Q: The target is putative esterase sll0410 from Synechocystis sp.

Target sequence: MSDSPKPQLPPSPQGDHCLVHQQELEAVTEKWFEIMVRVQPHHTDYGGVVWHGTYLTWLETARVECLRSIGVDFADLVKLGCDLPVVSLALRYHRAIRLGQTAVIKVQMQEIQKVRLEWQNQIVCLETGEPCVTGKITLVAIDPAKGKIMRRLPPVVQEHLLKLRQ

Starting minibinder: LHLYFDTPGEEELEVEFDFDGDKGKVVVKLNGEEFVLQRKDEPVVKSSEKYEVVFYGDDLTIRSLH

Computed backbone of the complex, before any changes:
Amino acid sequence: MSDSPKPQLPPSPQGDHCLVHQQELEAVTEKWFEIMVRVQPHHTDYGGVVWHGTYLTWLETARVECLRSIGVDFADLVKLGCDLPVVSLALRYHRAIRLGQTAVIKVQMQEIQKVRLEWQNQIVCLETGEPCVTGKITLVAIDPAKGKIMRRLPPVVQEHLLKLRQ
Amino acid sequence: LHLYFDTPGEEELEVEFDFDGDKGKVVVKLNGEEFVLQRKDEPVVKSSEKYEVVFYGDDLTIRSLH
């Protein structure tokens, strides 16, 4: 049916020194979920430089797609009475990506702490190989009807999230 | 929270925030400079020489003043 050539995905980065607490995850395969975005005019300012805010939308897309790949669809979370807003973030914008370049967006979910989902993030310019944005973003499970932090994740969500740790 | 930027895309920036939903308080750090904003029924604005931070509803906006 489809005979399209394989996509040109860059190799996963070798981040062997990026996390000081990596040793506590020795039984878990460390895999980054990646998407690629070719920079379009609406991503940039008048000078063709990607807005700082655009990177956040790319990271969100990557998180959503990562969770979908293991059976956690954000649309279904609302039906389960669960919302996952961002509650903390620590990012460093190292250098800009420009119109016509390609952003490689990499996200990796860390250990789940009850209802907190911490993500490590990297955005790399494909053409230069240089890191452009790095850091972490933490989501928390909230009951949208009450606006309160939930005591635990819905069991079906917890079960699926364990797949990322395996 | 939704984070919005009106800052130059070429600018190197360290940004952190931590939102306490129970208290409605957010702490924002921009290149080490700290802003503390309490949610209210109207926009809350804190500014420094270089940045303005606005907190309203679920939206956090960061603007460069230069």

A: Every structure and effect described here is computed, not measured.

Q: Would E12Y+L13Y+E14L in the binder be a gain or a loss for binding?

A: A large predicted loss. Originally, binder Glu12 and Glu14 form salt bridges with target Arg92, while binder Leu13 rests against target His52 and Tyr93. The variant cannot be placed reliably on the target, so its contacts are unknown. Losing the charge pairs or crowding position 13 could each contribute.

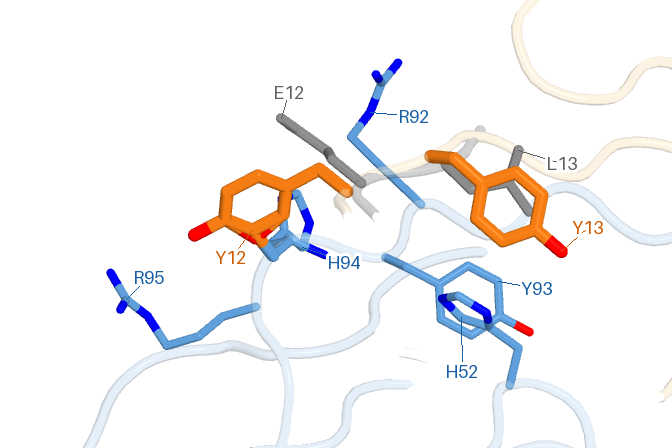
L13Y and E12Y, with old side chains gray and new ones orange, near target His52, Arg92, Tyr93 and His94 in blue. In every panel, a dashed line is a polar contact in that particular model; the discussion ignores those that don't recur across predictions.

Q: Is V15I+F17I something I'd regret ordering?

A: Not really; predicted binding is about unchanged, and the starting design stays. Both positions keep the backbone hydrogen bonds that pair the binder's second strand with target Leu89 and Leu91. Ile17 touches only target Leu89, whereas Phe17 spans Val86 to Leu89, so the ring's broad coverage seems dispensable.

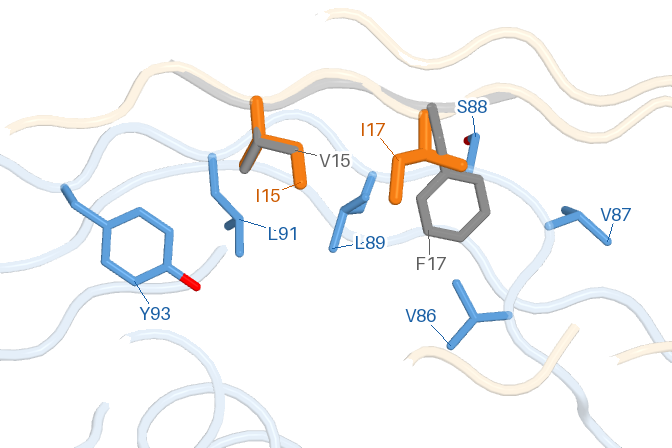
V15I and F17I beside target Val86 to Leu89, Leu91 and Tyr93.

Q: Suppose Y4R were introduced. What would happen to binding?

A: Little change is predicted, so it is not kept. Neither tyrosine nor arginine makes a lasting target contact from this spot on the binder's first strand, although neighboring Leu3 loses touch with target Leu89.

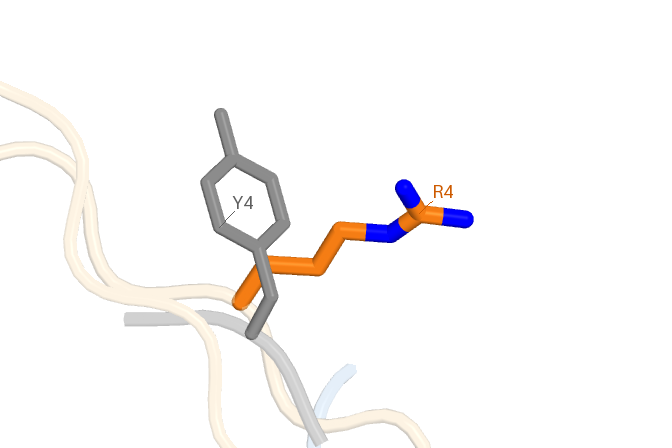
Y4R, with no target residue near enough to draw.

Q: Which way would F5L+F17V+L65K shift affinity?

A: Upward, by the prediction, making this the best design so far. Like Phe5, binder Leu5 nestles against target His52, Leu56 and Tyr93, but it trades packing on Gly53 for a backbone hydrogen bond to it. Binder Val17 holds only target Leu89, and loop position 65 has no steady contact before or after. Smaller side chains may let the backbones fit together better, though no single mutation can be credited.

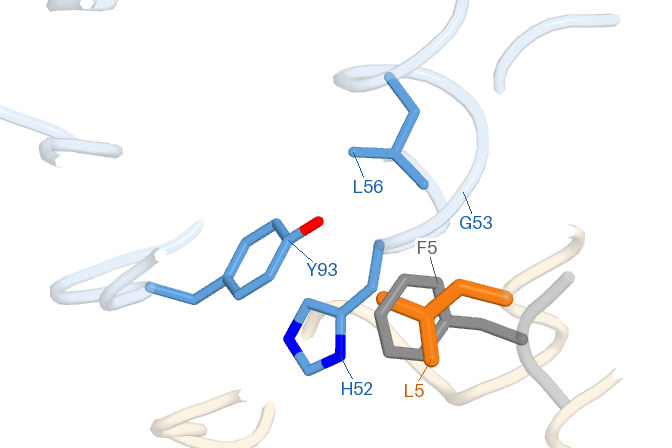
F5L among target His52, Gly53, Leu56 and Tyr93.

Q: On that new design, is L1W a gain or a loss?

A: A predicted loss. Binder Leu1 makes a backbone hydrogen bond with target Val86. Tryptophan still bonds to that backbone and adds packing against target Val86 and Val87, so the contacts do not explain the drop.

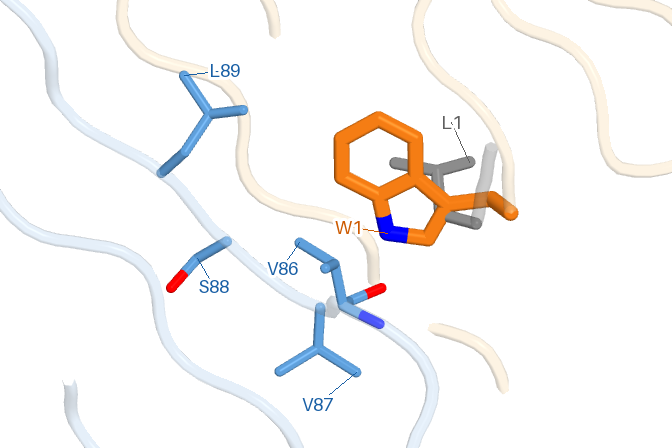
L1W next to target Val86 to Leu89.

Q: Would I regret ordering D6W+L13D?

A: Probably; predicted binding gets far worse. Binder position 6 only grazes target Trp51 either way. Binder Asp13 stays against target His52 and Tyr93 and adds a hydrogen bond to the histidine, but burying a charge where leucine sat probably costs more than that bond returns. The salt bridge from binder Glu10 to target Arg98 also disappears. Neither mutation is tested alone.

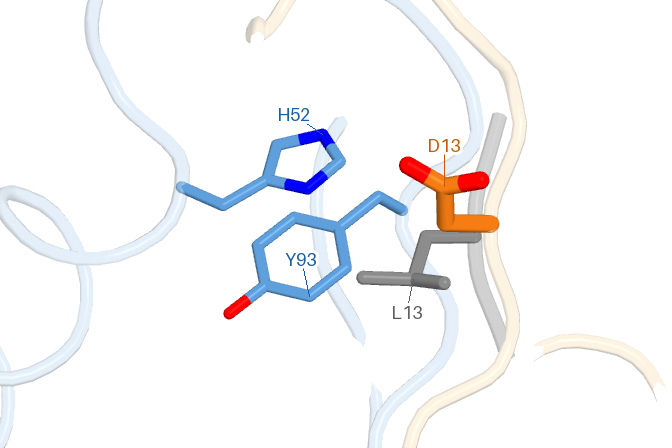
L13D against target His52 and Tyr93.

Q: Suppose Y4R went into the best design so far. What would happen?

A: Predicted binding improves slightly, and the mutation is carried forward. Binder position 4 still has no stable contact with either side chain, so the interface offers no explanation. The same mutation is neutral in the starting design, which argues against reading much into it.

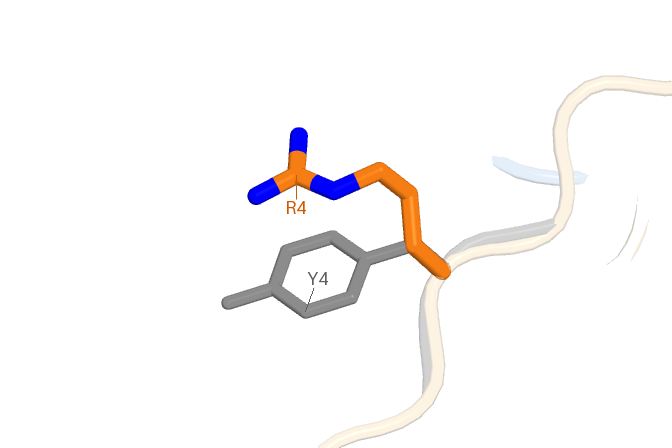
Y4R, with no target residue within drawing range.

Q: In which direction does L3I+S64A move affinity?

A: Neither; expected affinity is about the same, and the pair is dropped. On the binder's first strand, Leu3 touches target Leu56 and Leu89, while isoleucine reaches only Leu89. Binder position 64 has no lasting contact either way. The Leu56 contact from position 3 appears optional.

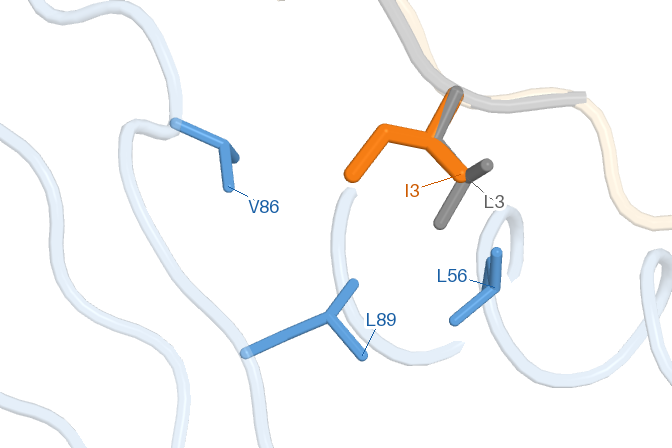
L3I near target Leu56, Val86 and Leu89.

Q: Is V15I alone a gain or a loss?

A: Neither, as modelled, so valine stays. Binder Val15 lies against target Leu91 and Tyr93. Isoleucine, one carbon larger, also reaches target Leu89, which is tolerated but brings no clear benefit.

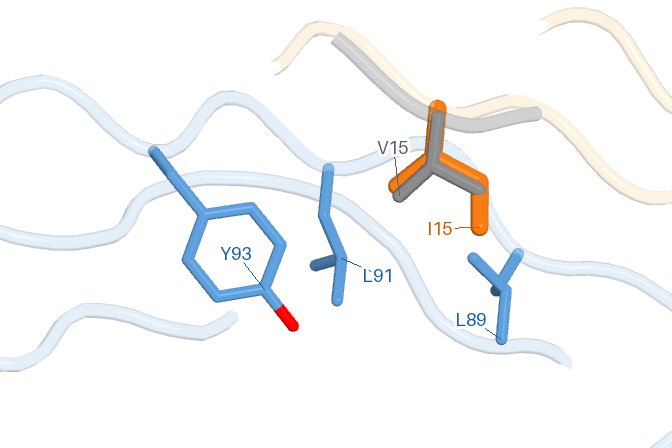
V15I against target Leu89, Leu91 and Tyr93.

Q: Would E16K be an order to regret?

A: Not really; predicted binding holds level, and Glu16 stays. Either side chain leans on target Ala90 from the binder's second strand. The glutamate has no salt bridge to the target, which may be why reversing its charge matters little.

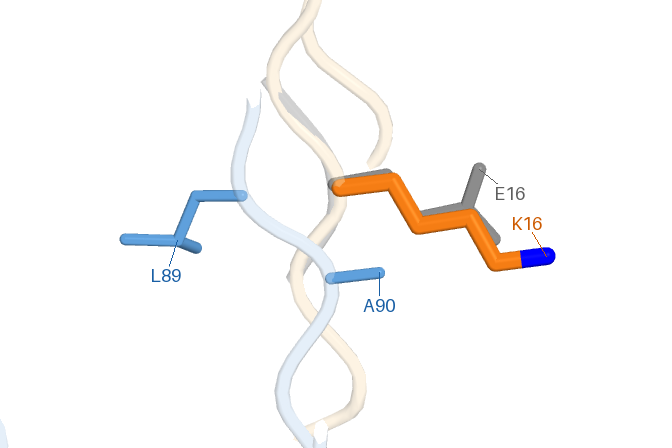
E16K beside target Leu89 and Ala90.

Q: What would happen to binding with E12Y+E14W?

A: It is predicted to weaken. In the best design so far, both glutamates only brush target Arg92. Binder Tyr12 hydrogen-bonds to it, and Trp14 covers target Ala90 to Arg92, but hydrogen bonds from binder Leu1 to target Val86 and binder Glu11 to target His52 vanish. Both variants that remove these acids suffer, hinting that negative charge suits the area around Arg92.

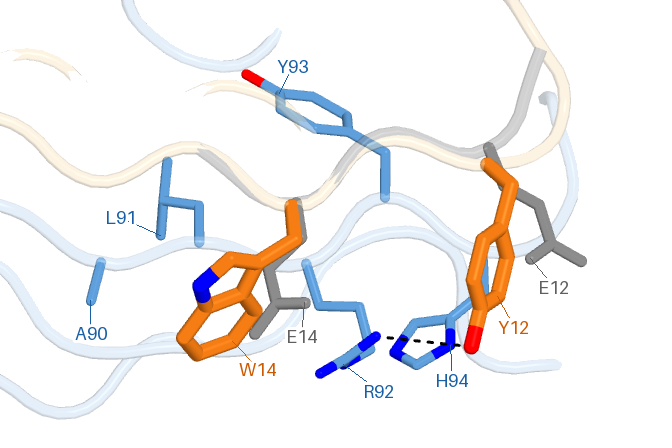
E14W and E12Y along target Ala90 to His94.

Q: Predict the direction in which T7N+G9E shifts affinity.

A: Sharply downward, in the prediction. In the binder loop joining the first two strands, Asn7 keeps threonine's hydrogen bonding to target His52, and Glu9 engages that histidine where glycine hardly did. However, binder Pro8 and Glu11 lose their backbone hydrogen bonds to it. The loop may need glycine's flexibility to take its shape, though the two mutations are not separated.

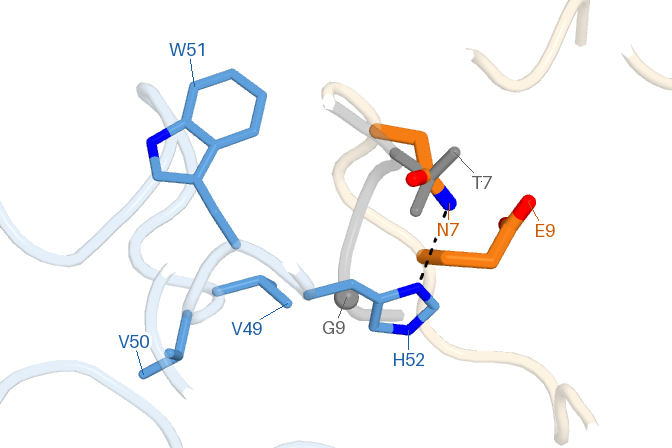
T7N and G9E near target Val49 to His52.

Q: Would P8H+V17H be a gain or a loss?

A: A large predicted loss, and the binder shifts on the target. Binder His8 contacts target Asp45 and Trp51, giving up proline's backbone bond to His52. Binder His17 pairs with the backbone of target Val87 instead of Leu89 and loses valine's packing. Both the loop and the strand pairing are disturbed, so either mutation could be responsible.

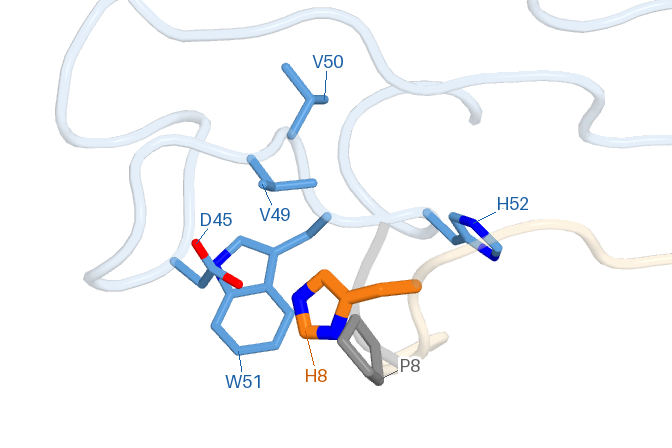
P8H near target Asp45, Trp51 and His52.

Q: Is T7L+E49G something I'd regret?

A: Probably; computed binding gets worse. Binder Leu7 keeps the backbone bond with target His52, but it lacks threonine's hydroxyl and replaces the other hydrogen bond with packing. That may be the cost, although glycine at binder position 49, which has no steady target contact, could also loosen the fold.

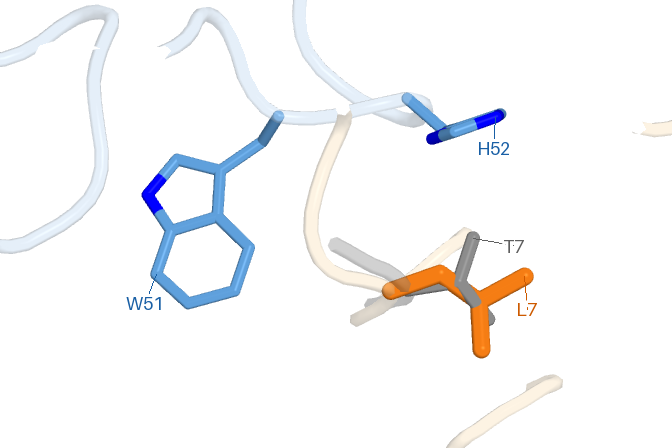
T7L beside target Trp51 and His52.

Q: Suppose E16K+F19Y+V27T were introduced. How would binding respond?

A: Little change is expected, and none is kept. Binder Lys16 still touches target Ala90, binder Tyr19 holds target Val87 as phenylalanine does, and position 27, on the binder's third strand, stays out of the interface. Binder Glu10 loses its salt bridge to target Arg98, suggesting that this pair is not essential.

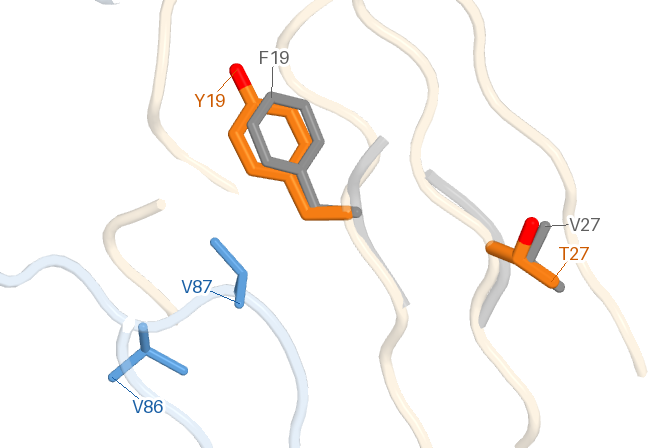
F19Y and V27T, with target Val86 and Val87.

Q: Which way does F19Y alone move affinity?

A: Neither way, as predicted, so Phe19 stays. Both residues lie against target Val87 and pair with its backbone, and the added hydroxyl finds no partner on the target.

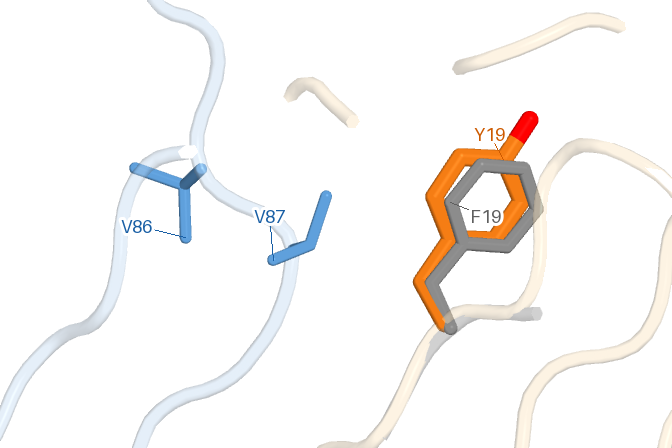
F19Y beside target Val86 and Val87.

Q: Is V15I+G21I a gain or a loss?

A: A predicted gain, and both are carried forward. Binder Ile15 again adds contact with target Leu89. Binder Gly21, in the loop after the second strand, has no steady contact, whereas isoleucine reaches a hydrophobic patch of target Val87, Ile142 and Ile149. Since V15I alone is neutral on the same design, the gain probably comes from covering this patch, perhaps with help from Ile15.

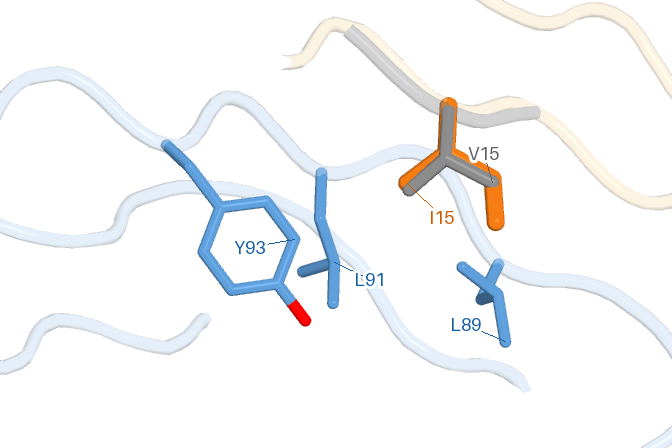
V15I with target Leu89, Leu91 and Tyr93.

Q: Which design is best overall?

A: The one carrying Y4R+F5L+V15I+F17V+G21I+L65K. It is predicted to bind far better than the start, and its interface is modelled with confidence.

Final sequence: LHLRLDTPGEEELEIEVDFDIDKGKVVVKLNGEEFVLQRKDEPVVKSSEKYEVVFYGDDLTIRSKH

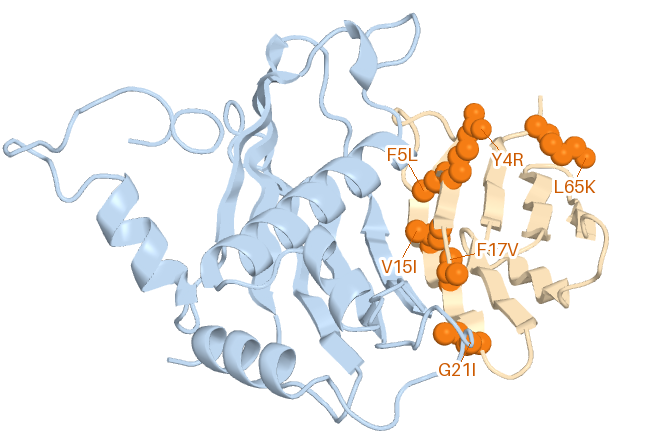
The final complex, with the target pale blue, the binder pale orange and side chains that differ from the start as orange spheres.

Q: What does this target want from a binder?

A: The predictions favor a binder strand that pairs with the target backbone from Val87 to Tyr93 and presents hydrophobic side chains: leucine at 13, valine or isoleucine at 15, a nonpolar residue such as valine at 17, and phenylalanine or tyrosine at 19. Isoleucine at 21 extends that surface to target Ile142 and Ile149, while binder Leu3 and Leu5 cover target Leu56. Around target His52, they favor a hydrogen-bonding binder loop that keeps Thr7, Pro8 and Gly9.

Binder position 16 accepts either charge. The predictions disfavor tryptophan at 1, as well as variants that alter the His52-binding loop, put aspartate at 13 or histidine at 17, or replace both Glu12 and Glu14. Apart from the tryptophan, those warnings rest on combined mutations.